# Minibinder variants against a contact-dependent growth inhibition immunity protein

Target sequence: MANPHGVSYTMTTNNTADLRSFFGGYFHEDWEMDSSEPDEVIAQFLRSKPSPDEIDRIVAQIRRYLGERDDAAIERGLFEELGCYYLPTADDMSAREWLKHVADLLSKG

Starting binder sequence: MVIDLSSYKLSKRARERTKTLEGAVEYFNDLLKKFDEADSADLSPEYKELPMRTYFRYMLLVARAYEEAKKSQ

Computed backbone of the complex, before any changes:
């Protein structure tokens, strides 16, 4: 009998590896040398014309990340787990609020 | 370690808050408070480093903007 649910592929790494690749790549240590705006960084990603499947995957992973963690864990994890050098609290946003904003921007683009 | 500010820019929000000298002073004080709060957190130094560096860098950028604006007076 075939497995109708498929095999979970989250076992390829931890469940944050794809998000770390994305956030660590675009919000690297010197990201502010390329842009002074986090929204412009997201716009730059969208202008590279990523596939709809890639966008959907990133959005789903962000929403899962938010659903699995409390506010304190998200605040620490944005840098520690996701490698993101942008600190939203410098702009009076929590990491949760900012990640929701990123998912929303990606869903519209 | 010396912080190199030559390649960094203020965000749009930060530029809006620093449009006036009074606004720049107010924003600098807000950043200083956030820096102190990060330094005082009961967390290991590893977890504090990014927020402390970020707030400090922004304070230096705001101070530089303030000095440039004063020179224009």
């Amino acid at each position: 009998m075939a497995n109708p649910h498929g095999v979970s592929y989250t076992m390829t790494t931890n469940n944050t590896a794809d998000l770390r690749s994305f956030f660590g790549g675009y919000f690297h240590e010197d990201w502010e040398m390329d842009s002074s705006e986090p929204d412009e960084v997201i716009a730059q990603f969208l202008r590279s014309k990523p596939s709809p499947d890639e966008i959907d995957r990133i959005v789903a992973q962000i929403r899962r990340y938010l659903g699995e963690r409390d506010d304190a864990a998200i605040e620490r994890g944005l840098f520690e787990e996701l490698g993101c050098y942008y600190l939203p609290t410098a702009d009076d946003m929590s990491a949760r609020e900012w990640l929701k904003h990123v998912a929303d921007l990606l869903s519209k683009g | 370690m010396v912080i190199d500010l030559s390649s960094y820019k203020l965000s749009k929000r930060a530029r809006e808050r620093t449009k006036t000298l009074e606004g720049a002073v107010e924003y600098f004080n807000d950043l200083l408070k956030k820096f102190d709060e990060a330094d005082s957190a009961d967390l290991s130094p590893e977890y504090k480093e990014l927020p402390m560096r970020t707030y400090f860098r922004y304070m230096l950028l705001v101070a530089r903007a303030y000095e440039e604006a004063k020179k224009s007076q």

The target is a contact-dependent growth inhibition system immunity protein from Pseudomonadota, or possibly one domain of it. The 73-residue binder covers a site where target F79, Y85, L87 and A90 offer nonpolar surface, while target E32, E37, E80, D91 and D92 supply negative charge.

Every structure and outcome here reflects a computed view of the interface, not a laboratory measurement. Each step mutates the baseline, meaning the best binder so far.

## Helix 3 and its partners in helix 1

Step 1. With R17T+L50I, the binder is predicted to hold the target less firmly. In the baseline, R17 forms a salt bridge with target D92, and L50 rests against target F79 and Y85. The variant cannot be placed reliably, so the cost could lie in the lost charge, the altered side-chain branching, or both.

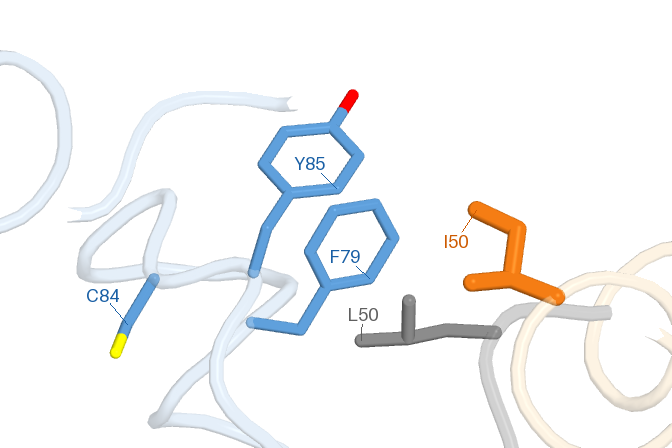
L50I overlaid on the earlier pose, with the old side chain gray, the new one orange, and target F79, C84 and Y85 blue. Here and below, any dashes link polar atoms that lie close in one sampled model; some don't hold up in repeat predictions, and the text doesn't count them.

Step 2. The R57K variant's predicted engagement with the target intensifies greatly, and it becomes the baseline. Arginine and lysine both form a salt bridge with target E32, so that contact alone does not explain the gain.

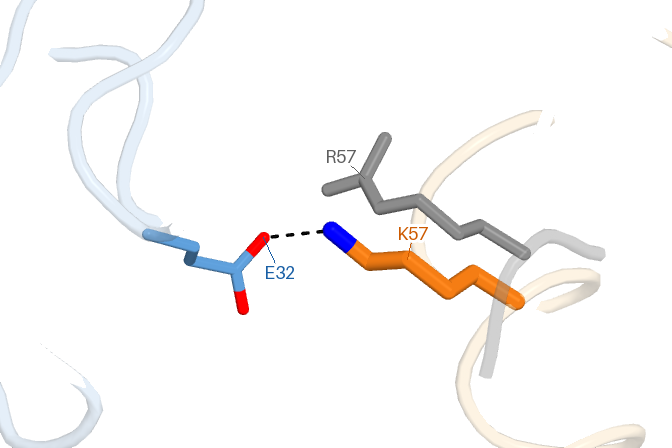
R57K beside target E32.

## The binder's loops and nearby helices

Step 3. In our computational screen, Y8Q+S11D is predicted to weaken binding sharply. Baseline Y8 lies against target E32, and S11 hydrogen-bonds to target D91. No dependable pose emerges for the variant, but an aspartate at position 11 would plausibly repel D91.

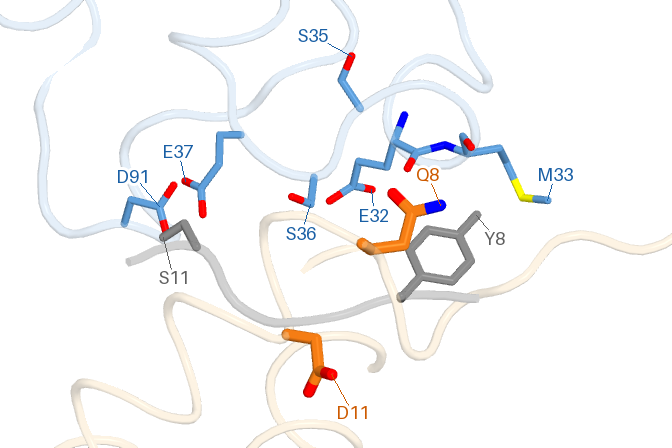
S11D and Y8Q overlaid on the earlier pose, near target E32, M33, E37 and D91.

Step 4. The short version for K9N+L31V: much worse predicted binding. Beforehand, K9 leans on target S36 and L31 only grazes target A90. The variant's placement is uncertain, and such modest contacts leave the size of the loss unexplained.

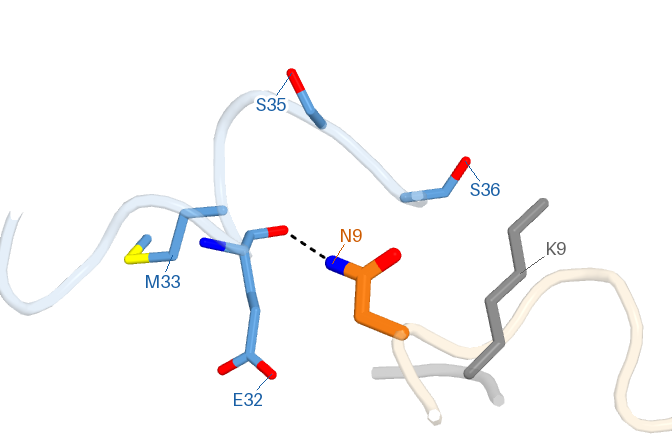
K9N with target E32, M33, S35 and S36.

Step 5. Here is the call for L43Q+Y47K: predicted binding is far down. Baseline L43 brushes target R76 and Y47 sits against target E80, whereas the variant has no trustworthy pose. Lysine might seem a natural partner for E80, but this region may need nonpolar packing more than added charge.

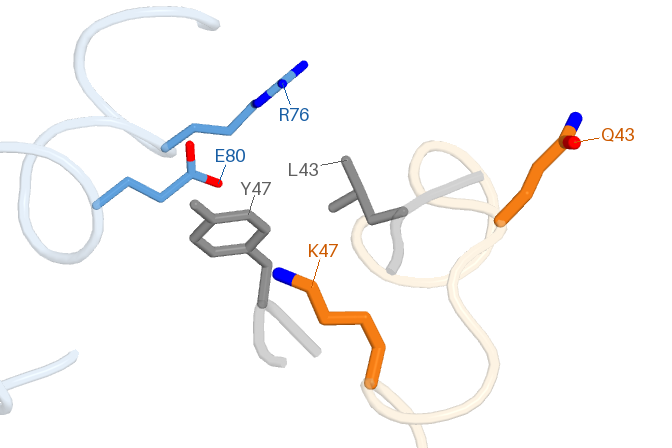
Y47K and L43Q overlaid on the earlier pose, beside target R76 and E80.

## Around target A90 and D91

Step 6. With Y58I, the binder is expected to hold the target far less firmly. Y58, in helix 3, covers target A90 and D91 and hydrogen-bonds to the latter. Isoleucine has neither the reach nor the hydroxyl, which may be why this version of the binder finds no reliable pose with it.

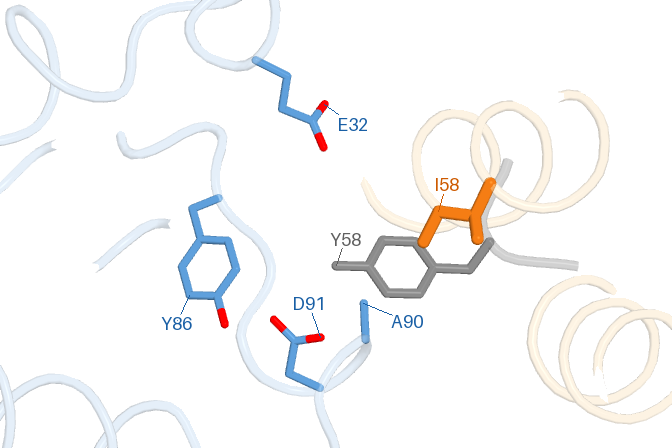
Y58I with target E32, Y86, A90 and D91.

Step 7. The S11T+Y47L variant's modelled engagement intensifies, and both mutations join R57K in the baseline. In the loop before helix 1, T11 keeps serine's hydrogen bond to target D91 and now packs against it too. In helix 3, L47 retains the contact with target E80 and reaches target F79. Extra nonpolar contact at either position could account for the gain.

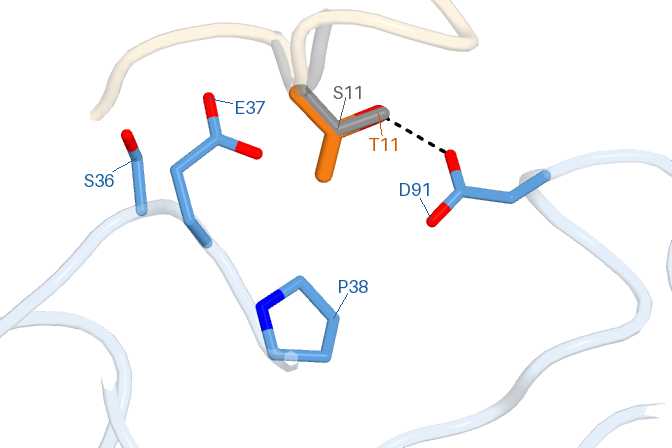
S11T among target S36, E37, P38 and D91.

Step 8. Y27I+P51Q is predicted to weaken binding. Y27, in helix 2, hydrogen-bonds to the backbone of target A90, while I27 makes no lasting contact. Q51 sits more closely against target L87 than proline does. Elsewhere, binder S44 and L47 gain contacts, but Y58 loses its hold on target D91. The hydrogen bonds lost along this target loop may outweigh the additions.

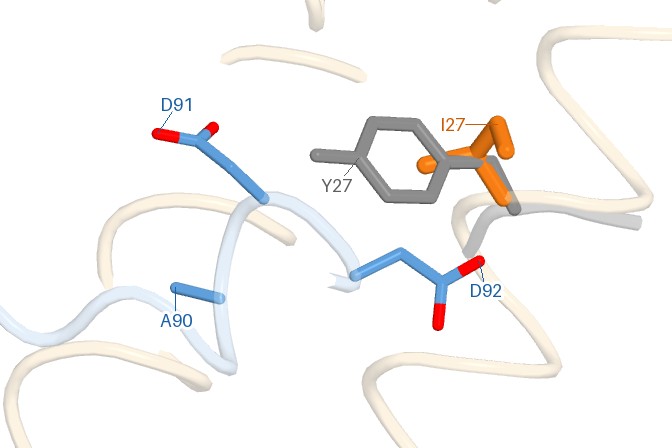
Y27I near target A90, D91 and D92.

## The target's aromatic patch and acidic edges

Step 9. The short version for L50F+P51A: better predicted binding, and both mutations carry forward. L50 contacts target F79 and Y85, and F50 extends that coverage to Y86 and L87. A51, like proline, only skims target L87. Binder Y8 also gains packing with target M33, as does L43 with target R76, and S44 hydrogen-bonds to target E80. A broad ring plausibly suits this aromatic patch, though removing proline from helix 3 may help too.

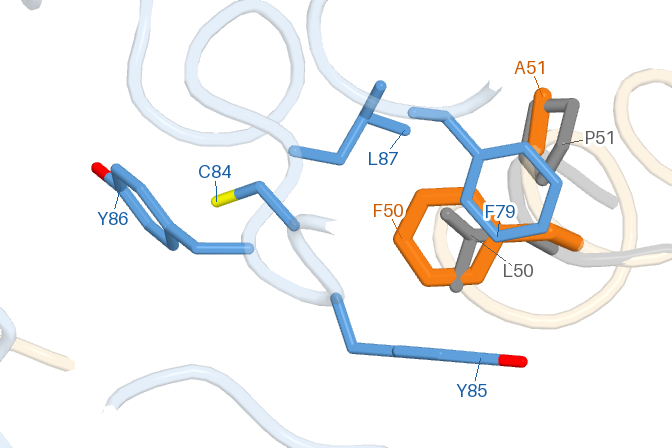
L50F and P51A with target F79, C84, Y85, Y86 and L87.

Step 10. The call for Y8M+T11E: computed binding is down. Y8 rests on target E32 and M33, but M8 merely brushes E32. E11 gives up threonine's contacts with target D91, and binder K12 loses its backbone hydrogen bond to target E37. As in step 3, an acid near D91 may be unwelcome, but both steps also replace Y8.

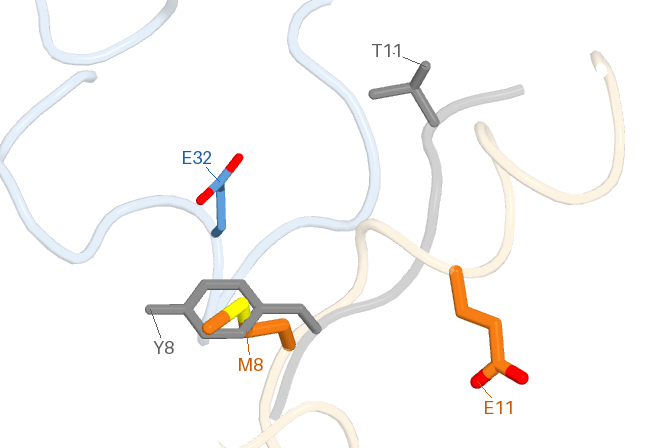
T11E and Y8M with target E32, the old binder overlaid on the new pose.

Step 11. With K9S+Y58R, the binder is predicted to hold the target about as firmly, so the baseline stays. Position 9 grazes target S36 either way. R58 replaces tyrosine's contacts with a salt bridge to target D91 and a hydrogen bond to the backbone of target A90. These may offset the contacts that binder R13 and F50 lose with target D91 and Y86, respectively.

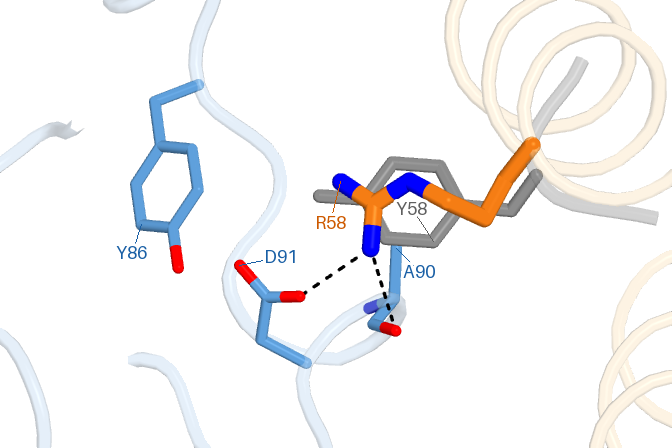
Y58R beside target Y86, A90 and D91.

Step 12. The R13K+K57E variant's predicted engagement remains roughly steady, and neither mutation is kept. K13, in helix 1, loses arginine's hydrogen bond to the backbone of target D91, but still lies against D91 and M93 and adds D92. E57 turns the salt bridge with target E32 into a pairing of like charges. The contacts do not explain this tolerance, which suggests that step 2 may owe more to removing arginine than to lysine's charge.

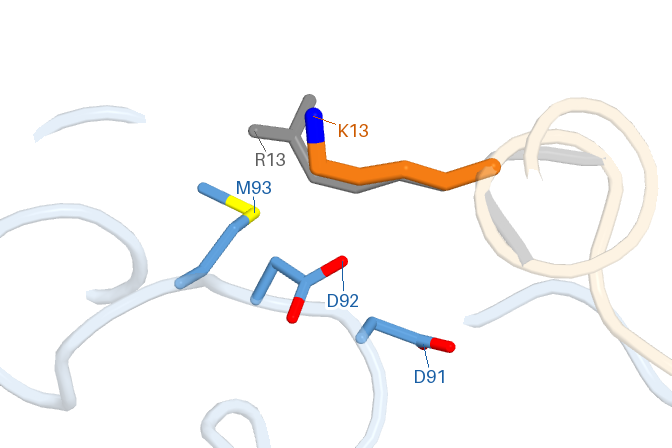
R13K with target D91, D92 and M93.

## Around target L87

Step 13. In our screen, F50R+A51I is predicted to weaken binding greatly. R50 still meets target F79 and Y85 and hydrogen-bonds to the Y85 backbone, but loses phenylalanine's contacts with Y86 and L87. I51 presses closer to target L87, while binder Y55 loses packing with target T89. A charge on this nonpolar patch is a plausible cost, as is crowding at position 51.

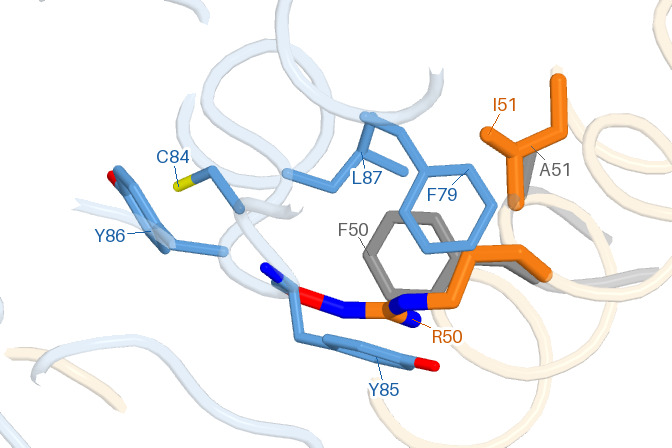
F50R and A51I with target F79, C84, Y85, Y86 and L87.

Step 14. The short version for L31W+L43Q: much worse expected binding. Where L31 hardly reaches target A90, W31 spreads across L87, T89 and A90. Q43 keeps leucine's contact with target R76. Binder K9 and R13 gain polar contacts, yet S7 and Y8 lose their packing on target M33, and Y8 also leaves E32. The bulky tryptophan may shift the binder, although L43Q, shared with step 5, could be responsible.

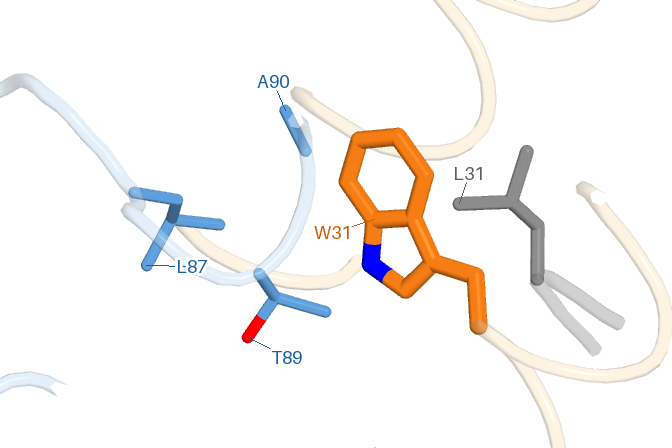
L31W against target L87, T89 and A90.

## Along the target loop from T89 to M93

Step 15. The call for R13H+Y58I: predicted binding is about flat, and the baseline is unchanged. H13 preserves the hydrogen bond to the backbone of target D91 and trades packing on M93 for packing and a hydrogen bond with D92. I58 loses target D91 and only skims A90. Y58I alone is very costly in step 6, so either H13 or the mutations adopted since may compensate.

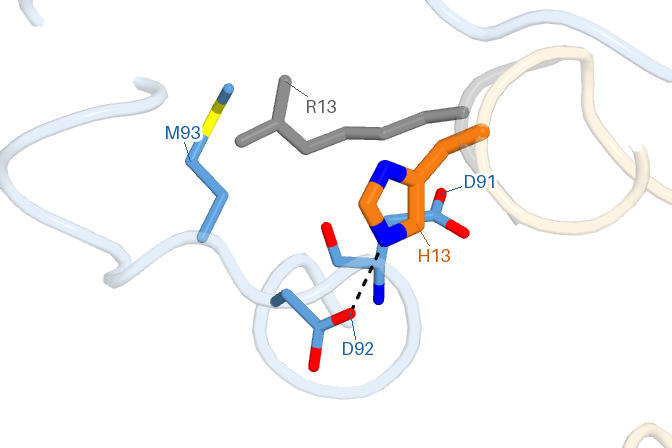
R13H with target D91, D92 and M93.

Step 16. With Y8P+K34T, the modelled binder holds the target less firmly. K34, in helix 2, forms a salt bridge with target D92 and a hydrogen bond to the T89 backbone, while Y8 covers target E32 and M33. Neither replacement keeps a stable contact, so either loss could explain the decline.

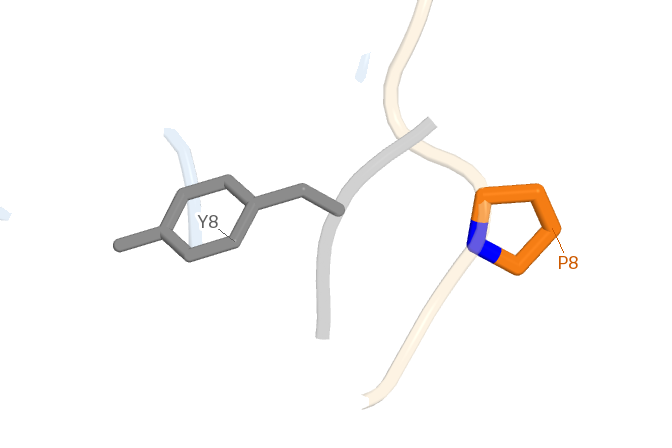
Y8P, with the old binder overlaid on the new pose.

Step 17. The R13W+Y27W variant's predicted engagement fades sharply. W13 still touches target D91 but lacks arginine's hydrogen bond to its backbone and the contact with M93. W27 retains tyrosine's hydrogen bond to the backbone of target A90. Binder Y58 loses its hydrogen bond to target D91, and Y8 parts from target M33, suggesting that the added bulk disturbs the wider fit.

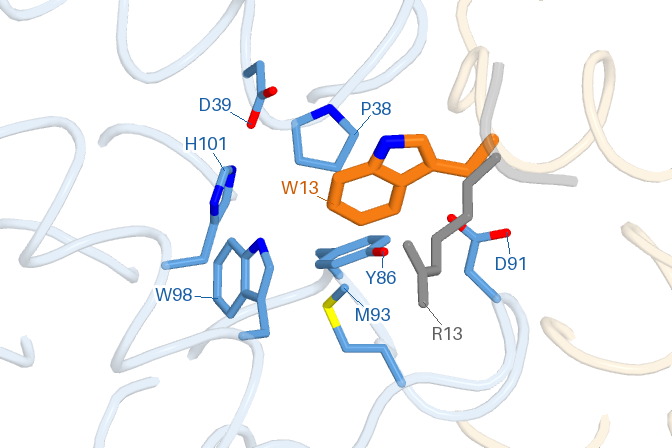
R13W among target P38, Y86, D91, M93 and W98.

## Loop contacts with target S36 and E80

Step 18. K9R+S44A is predicted to leave binding essentially unchanged, and the pair is not adopted. R9 lies more fully against target S36 than lysine does. A44 loses serine's hydrogen bond to target E80, and binder F50 loses contact with target Y86. These contacts may be dispensable, or R9 may make up for them.

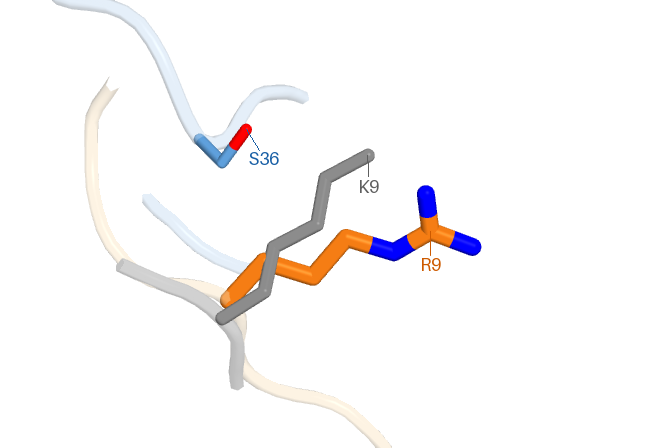
K9R beside target S36.

## The whole interface

The best design is the step 9 variant, carrying S11T+Y47L+L50F+P51A+R57K. It is predicted to bind far better than the start, with a confidently modelled interface.

Final binder sequence: MVIDLSSYKLTKRARERTKTLEGAVEYFNDLLKKFDEADSADLSPELKEFAMRTYFKYMLLVARAYEEAKKSQ

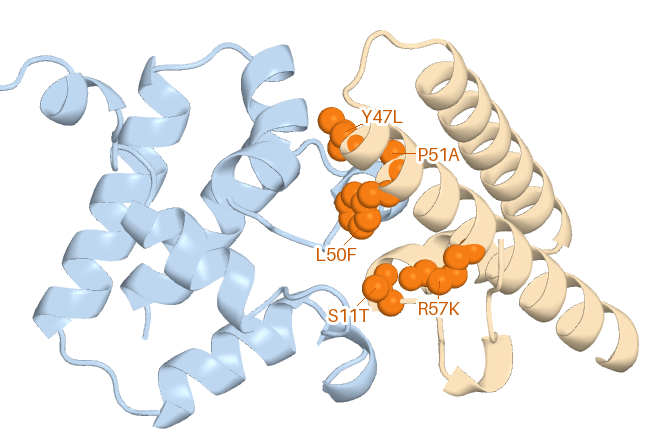
The final complex, with the target pale blue, the binder pale orange and side chains that differ from the start as orange spheres.

On the target patch formed by F79, Y85, Y86 and L87, the predictions favor nonpolar side chains from helix 3: leucine at 47 and phenylalanine at 50, beside a small alanine at 51. Binder T54 and Y55 also cover target L87, though neither is varied.

Along target T89 to M93, they favor hydrogen-bond donors and positive charges, supplied by binder T11, R13, R17, Y27, K34 and Y58. In particular combinations, position 13 accepts lysine or histidine, and position 58 arginine or isoleucine. Near target E32 and M33, they favor keeping tyrosine at 8 and strongly prefer lysine to arginine at 57, although that salt bridge appears optional.

The changes to avoid, all inferred from paired mutations, are an acid at 11, arginine at 50, tryptophan at 13 or 31, and polar replacements such as glutamine at 43 or lysine at 47. Added contacts do not assure better predicted binding, especially when existing ones are lost in exchange.